Working through a designed binder for a Corallococcus DUF2690 protein

The target is a DUF2690 domain-containing protein from Corallococcus, possibly one domain of it: MTRQWLAVLGFIALTTVACGPASEEPPQEAPVLAEQEAAVCPTCYNCNNQDPSYNSCSTNAYTVFAATPIKRGTESWGYVELRYNTACGMNWSRVHSYVSGQYSMRAWVEQGSTKYGEATYWGPTLDAWSRMQFGCGINTRACACITRTEVDTACACTPWG
The starting binder, an 83-residue minibinder: QSAFAEFQKEFQELQKKIEKEKKDKGDKPLEIKETMTIKTDEKDGKSQTLYNFKLLNLSDKQLKELLKLMFKGQKKMEEEQKQ

Structures and outcomes here all come from computation, none from experiment, so whether any of these designs really binds is unknown.

In the starting model, two parts of the binder meet the target. The binder's second strand, around residues 50 to 56, pairs backbone to backbone with the target's Thr120 and Trp122. Its second helix, from about residue 60 to 74, lies over the target's Ser104, Arg106, Trp122 and the stretch Thr147 to Glu150. The site mixes a large aromatic surface, Trp122, with charges: Asp51, Arg106, Arg131 and Glu150. Each round starts from the reference, the best design so far, and the starting binder is the first reference.

Q: The reference's Leu56, on strand 2, packs against the target's Ala119 and Arg131. Phe71, on helix 2, covers Trp122 and Thr147 through Glu150. I'm sorry to bother you, but could you say whether phenylalanine in place of Leu56 with methionine in place of Phe71 is a favourable change for binding the target?

A: Neutral, by prediction: neither favourable nor harmful, so the reference stays. Phe56 keeps both of Leu56's contacts. Met71 keeps only Thr149 and Glu150, and the binder shifts its position. The contacts alone don't show why this loss costs so little.

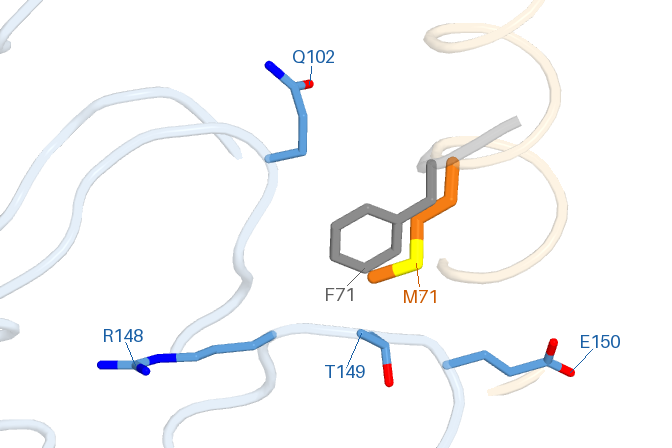
Methionine in place of Phe71, with the target's Gln102, Arg148, Thr149 and Glu150; the old side chain is gray, the new one orange and the target's residues blue. In every panel, a dashed line is a polar contact in that particular model; some don't hold up in repeat predictions, and the text doesn't count them.

Q: Leu55 pairs through its backbone with the target's Thr120 and also packs on it. Leu63, near the start of helix 2, packs on Arg106 and Thr120. What happens to binding of the target when the binder carries isoleucine in place of Leu55 and phenylalanine in place of Leu63?

A: Binding probably improves, and this design becomes the reference. Ile55 keeps the backbone pairing but loses its side-chain packing. Phe63 holds the same two residues as before, while Leu58 gains a backbone hydrogen bond to Arg106 and packs on Thr120, and Leu67 now reaches Thr147. A larger ring at 63 may fill this patch better, though the two mutations are not separated.

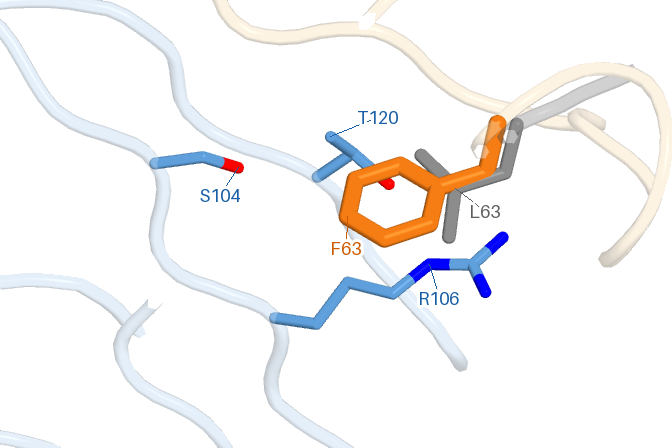
Phenylalanine in place of Leu63, with the target's Ser104, Arg106 and Thr120.

Q: Lys54 forms a salt bridge with the target's Asp51 and packs on Tyr121. Phe11 and Met36 have no steady contact with the target. Suppose someone swapped in tryptophan for Lys54, tyrosine for Phe11 and lysine for Met36. Would that be an upgrade for binding?

A: No, a large downgrade is predicted, and the reference stays. The model no longer places the binder reliably, so there are no new contacts to read. Tryptophan has no charge to offer Asp51, which may contribute, but the other two mutations could matter as well.

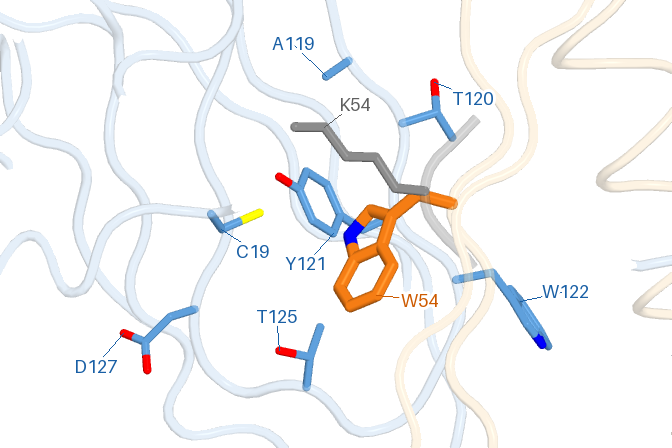
Tryptophan in place of Lys54, laid onto the earlier design's pose, with target residues including Ala119, Tyr121 and Trp122.

Q: Phe53 sits mid-strand, paired through its backbone with the target's Trp122 and packed on it. Phe4 and Glu34 have no steady target contact. Does tyrosine in place of Phe53, with leucine in place of Phe4 and aspartate in place of Glu34, make this binder a weaker binder of the target?

A: Yes, much weaker, according to the prediction; the reference stays. The pose shifts. Tyr53 keeps its backbone pairing but turns to the target's Gln4, Ala7 and Val8, with a hydrogen bond to the backbone of Gln4. Leu4, Phe7, Phe11 and Gln15 of the binder also pick up contacts near the target's start, while Asn57 loses its hydrogen bond to Arg131. One inference is that these new contacts don't make up for the lost packing on Trp122.

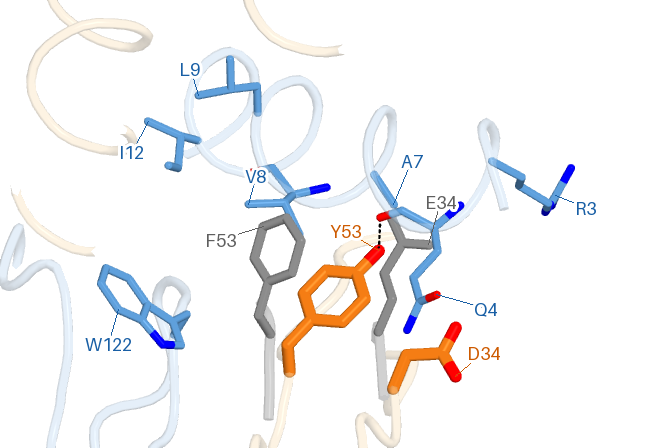
Tyrosine in place of Phe53 and aspartate in place of Glu34, with target residues including Gln4, Ala7, Val8 and Trp122.

Q: Leu56 still packs on the target's Ala119 and Arg131, and Phe4 still touches nothing steadily. I'm sorry to ask again, but is valine in place of Leu56, together with aspartate in place of Phe4, a favourable change for binding the target?

A: Yes, favourable by prediction, and this design becomes the reference. The smaller Val56 keeps both contacts. The pose shifts, and Glu31 gains a salt bridge with Arg131, while Leu50 lets go of Pro124 and Asn57 of Arg131. The new pairing of opposite charges may help, but neither mutation can be credited alone.

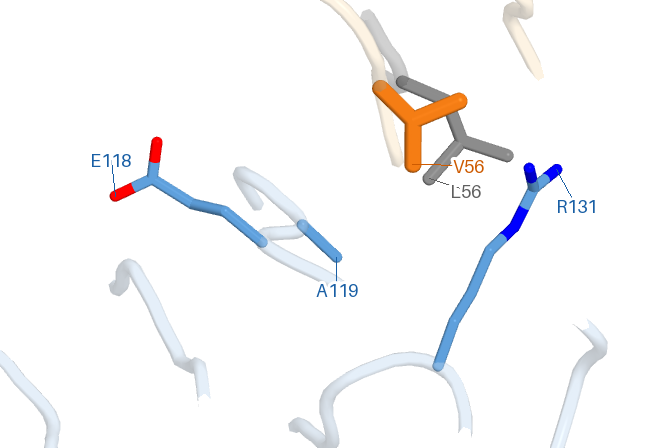
Valine in place of Leu56, with the target's Glu118, Ala119 and Arg131.

Q: Glu31 now holds the target's Arg131 by a salt bridge. Lys54 pairs with Asp51 and packs on Ala119 and Tyr121, though it also lies near the like-charged Arg131. Leu58 makes a backbone hydrogen bond to Arg106 and packs on Thr120. What happens to binding when the binder carries arginine in place of Glu31, glutamate in place of Lys54 and methionine in place of Leu58?

A: Binding probably deteriorates, and by a wide margin; the reference stays. No dependable placement emerges. The likely reason is charge: arginine at 31 would face Arg131, and glutamate at 54 would face Asp51, so two attractions become repulsions. The share due to Met58 is unknown.

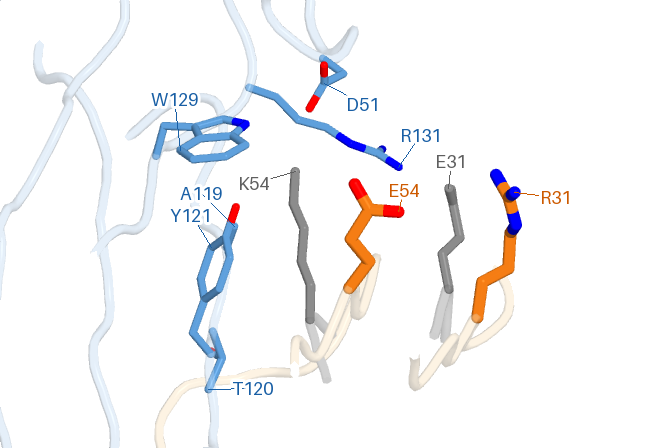
Glutamate in place of Lys54 and arginine in place of Glu31, laid onto the earlier design's pose, with target residues including Asp51, Tyr121 and Arg131.

Q: Phe53 pairs with and packs on the target's Trp122, and Gln74, late in helix 2, only grazes Gln102 and Trp122. Suppose someone swapped in isoleucine for Phe53 and alanine for Gln74. Would that be an upgrade for binding?

A: No, a steep downgrade is predicted, and the reference stays. Ile53 keeps the backbone pairing but not the packing on Trp122, and Ala74 touches nothing. The pose shifts, with Asn52 leaving Pro124 and Val56 leaving Ala119. Lost cover over Trp122 is a plausible cause, but the mutations came as a pair.

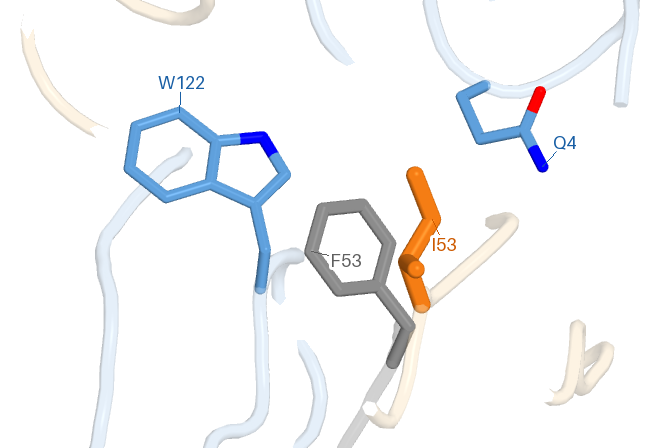
Isoleucine in place of Phe53, with the target's Gln4 and Trp122.

Q: Ile55 pairs through its backbone with the target's Thr120. Phe71 packs on Trp122, Arg148, Thr149 and Glu150. Does tyrosine in place of Ile55, with lysine in place of Phe71, make this binder a weaker binder of the target?

A: Yes, far weaker by prediction, so the reference stays. The interface can't be modelled with confidence. Lysine gives up the aromatic ring that covered Trp122 and brings a positive charge near Arg148, which may hurt, though Tyr55 may be equally to blame.

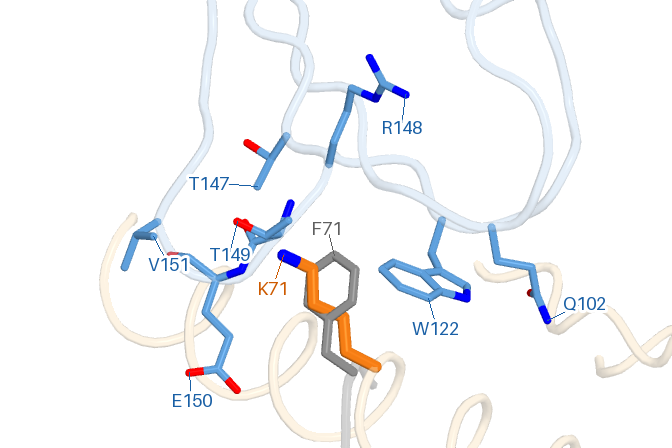
Lysine in place of Phe71, laid onto the earlier design's pose, with target residues including Trp122, Arg148, Thr149 and Glu150.

Q: Tyr51 lightly touches the target's Gln102, Trp122, Gly123 and Pro124, and Leu67 packs on Thr147. Could you kindly say whether phenylalanine at both positions, in place of Tyr51 and of Leu67, is a favourable change for binding the target?

A: No, clearly unfavourable by prediction; the reference stays. No trustworthy pose results. Phe67 may be too bulky for its spot, and Phe51 lacks tyrosine's hydroxyl, but nothing here tells the two apart.

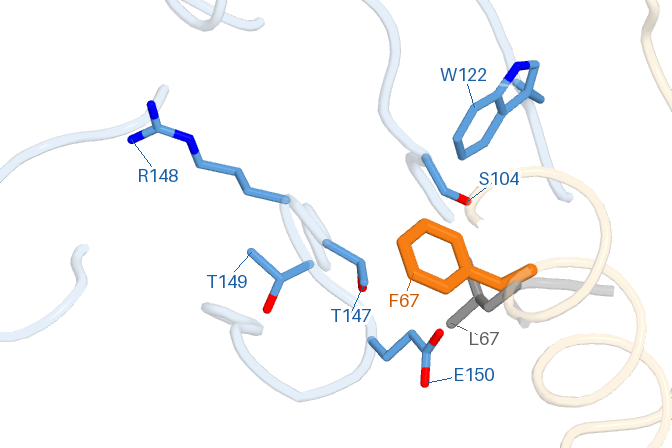
Phenylalanine in place of Leu67, laid onto the earlier design's pose, with target residues including Ser104, Trp122 and Thr147.

Q: Phe53 again pairs with and packs on the target's Trp122, Leu67 packs on Thr147, and Ile18, on helix 1, has no steady target contact. What happens to binding when the binder carries isoleucine in place of Phe53, methionine in place of Leu67 and glutamine in place of Ile18?

A: Binding probably improves, and this design becomes the reference. Ile53 now keeps both its pairing and its packing on Trp122. Met67 reaches Ser104 and Trp122 as well as Thr147, and Phe71 regains Thr147. Methionine's long, flexible side chain may help cover the tryptophan, though the three mutations are not separated.

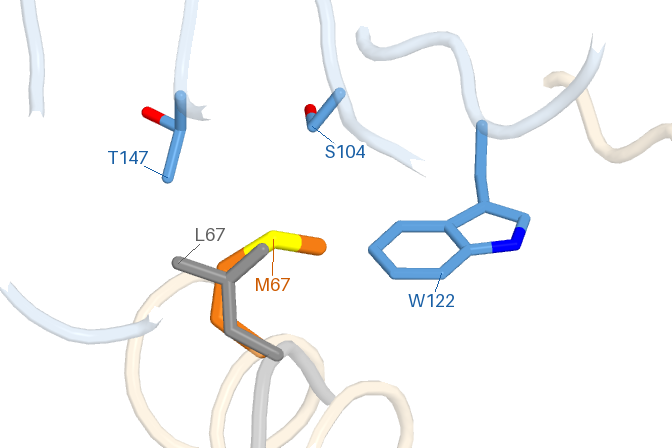
Methionine in place of Leu67, with the target's Ser104, Trp122 and Thr147.

Q: Ile32, on strand 1, and Gln48, early in strand 2, have no steady contact with the target. Suppose someone swapped in valine for Ile32 and methionine for Gln48. Would that be an upgrade for binding?

A: No, a severe downgrade is predicted, and the reference stays. Neither new residue touches the target, yet Leu58 loses its backbone hydrogen bond to Arg106 and Phe63 loses Ser104. The effect seems indirect, and the contacts don't explain its size.

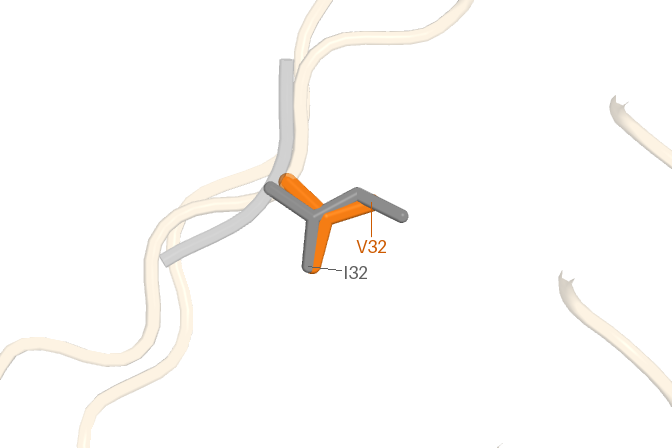
Valine in place of Ile32, with no target residue close enough to be drawn.

Q: Ser47, Gln48 and, on helix 2, Leu66 all lack steady target contacts. Does threonine in place of Ser47, with methionine in place of both Gln48 and Leu66, make this binder a weaker binder of the target?

A: Yes, much weaker by prediction, and the reference stays. The model can't settle the binder on the target. Since none of the three positions touches the site, the contacts offer no explanation.

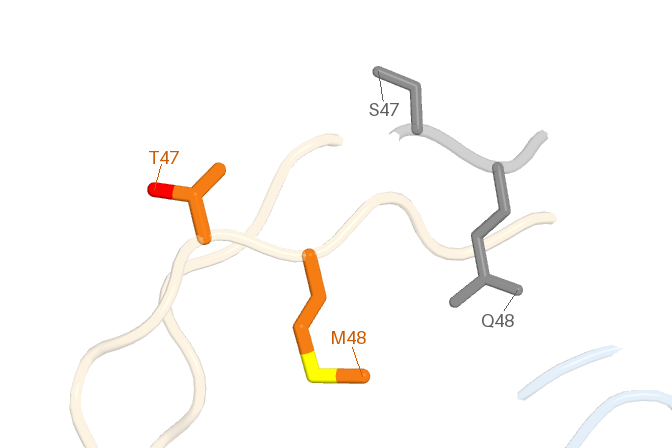
Methionine in place of Gln48 and threonine in place of Ser47, laid onto the earlier design's pose, with no target residue close enough to be drawn.

Q: Ser2, in the loop at the start of the chain, and Thr40, on strand 1, have no steady target contact. Is threonine in place of Ser2, with lysine in place of Thr40, a favourable change for binding the target?

A: Neutral by prediction, neither favourable nor harmful, so the reference stays. Both new residues remain clear of the target, which fits a flat result.

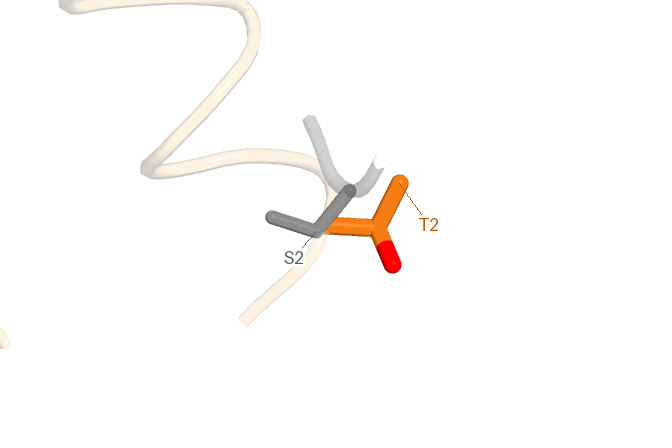
Threonine in place of Ser2, with no target residue close enough to be drawn.

Q: Asn52 packs on the target's Pro124. Met67 packs on Ser104, Trp122 and Thr147, and Phe71 covers Trp122 and Thr147 through Glu150. What happens to binding when the binder carries leucine in place of Asn52, serine in place of Met67 and isoleucine in place of Phe71?

A: Binding probably deteriorates sharply, and the reference stays. No reliable pose is found. Serine is small and polar, and isoleucine has no ring, so cover over Trp122 probably shrinks; how much Leu52 adds is unclear.

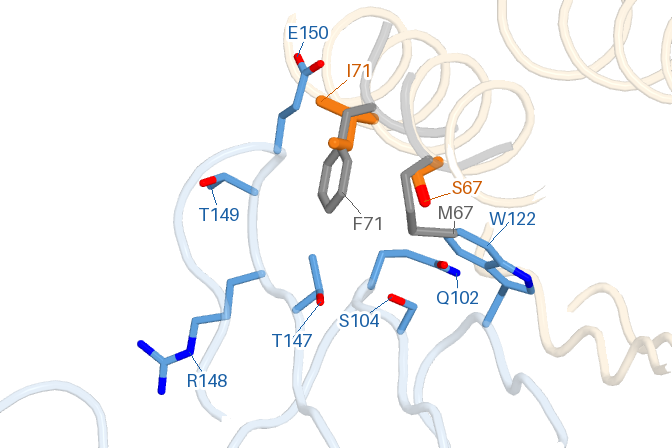
Isoleucine in place of Phe71 and serine in place of Met67, with target residues including Ser104, Trp122, Thr147 and Glu150.

Q: Tyr51 makes a backbone hydrogen bond to the target's Gln102, and Ile53 pairs with and packs on Trp122. Suppose someone swapped in phenylalanine for Tyr51 and alanine for Ile53. Would that be an upgrade for binding?

A: No, a heavy downgrade is predicted, and the reference stays. Phe51 keeps the backbone bond and even packs on Trp122. Ala53 keeps its pairing but loses its packing, and Leu50 loses Gln102. Alanine is probably too small to cover the tryptophan, though Phe51 may share the blame.

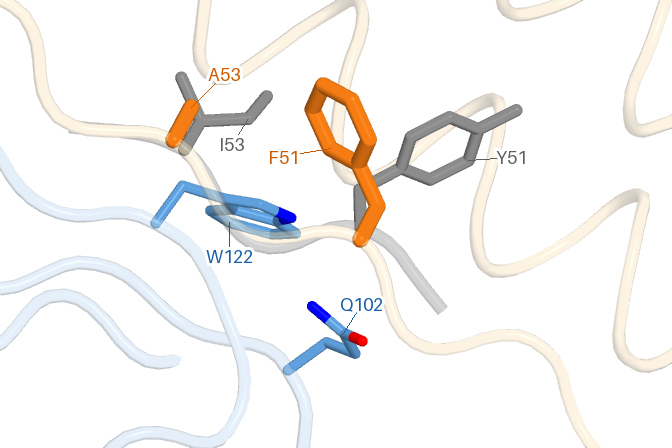
Phenylalanine in place of Tyr51 and alanine in place of Ile53, with the target's Gln102 and Trp122.

The overall best is therefore the design with isoleucine at 53, methionine at 67 and glutamine at 18, built on the earlier gains at 4, 55, 56 and 63. It is predicted to be far better than the starting binder: QSADAEFQKEFQELQKKQEKEKKDKGDKPLEIKETMTIKTDEKDGKSQTLYNIKIVNLSDKQFKELMKLMFKGQKKMEEEQKQ

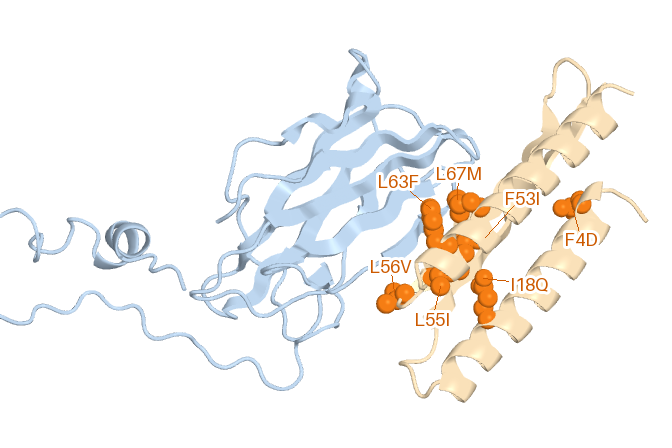
The whole final complex, target pale blue and binder pale orange, with the side chains that differ from the start as orange spheres.

What does this target want from a binder? The predictions favor a strand that pairs with Thr120 and Trp122 through residues 55 and 53, and a helix that covers Trp122 and its neighbours. Position 53 needs a side chain that stays packed on Trp122: phenylalanine and isoleucine both can, but isoleucine also appears in a losing round where that packing is lost, so its setting matters. Position 63 suits phenylalanine, and 67 suits methionine, with phenylalanine or serine there appearing only in losing rounds. At 71 phenylalanine gives the broadest cover; methionine is tolerated in one round, while lysine and isoleucine occur only in poor combinations.

Charge should answer charge: a negative residue at 31 for Arg131, a positive one at 54 for Asp51, and Asp60 kept for its salt bridge with Arg106. At 56, a modest nonpolar residue such as valine is enough. It seems wise to keep Tyr51 and Gln48, since every round that changes either one fares far worse, though always alongside other mutations. Positions away from the target are not automatically safe to change: some such rounds are flat and others are costly, for reasons the contacts don't reveal.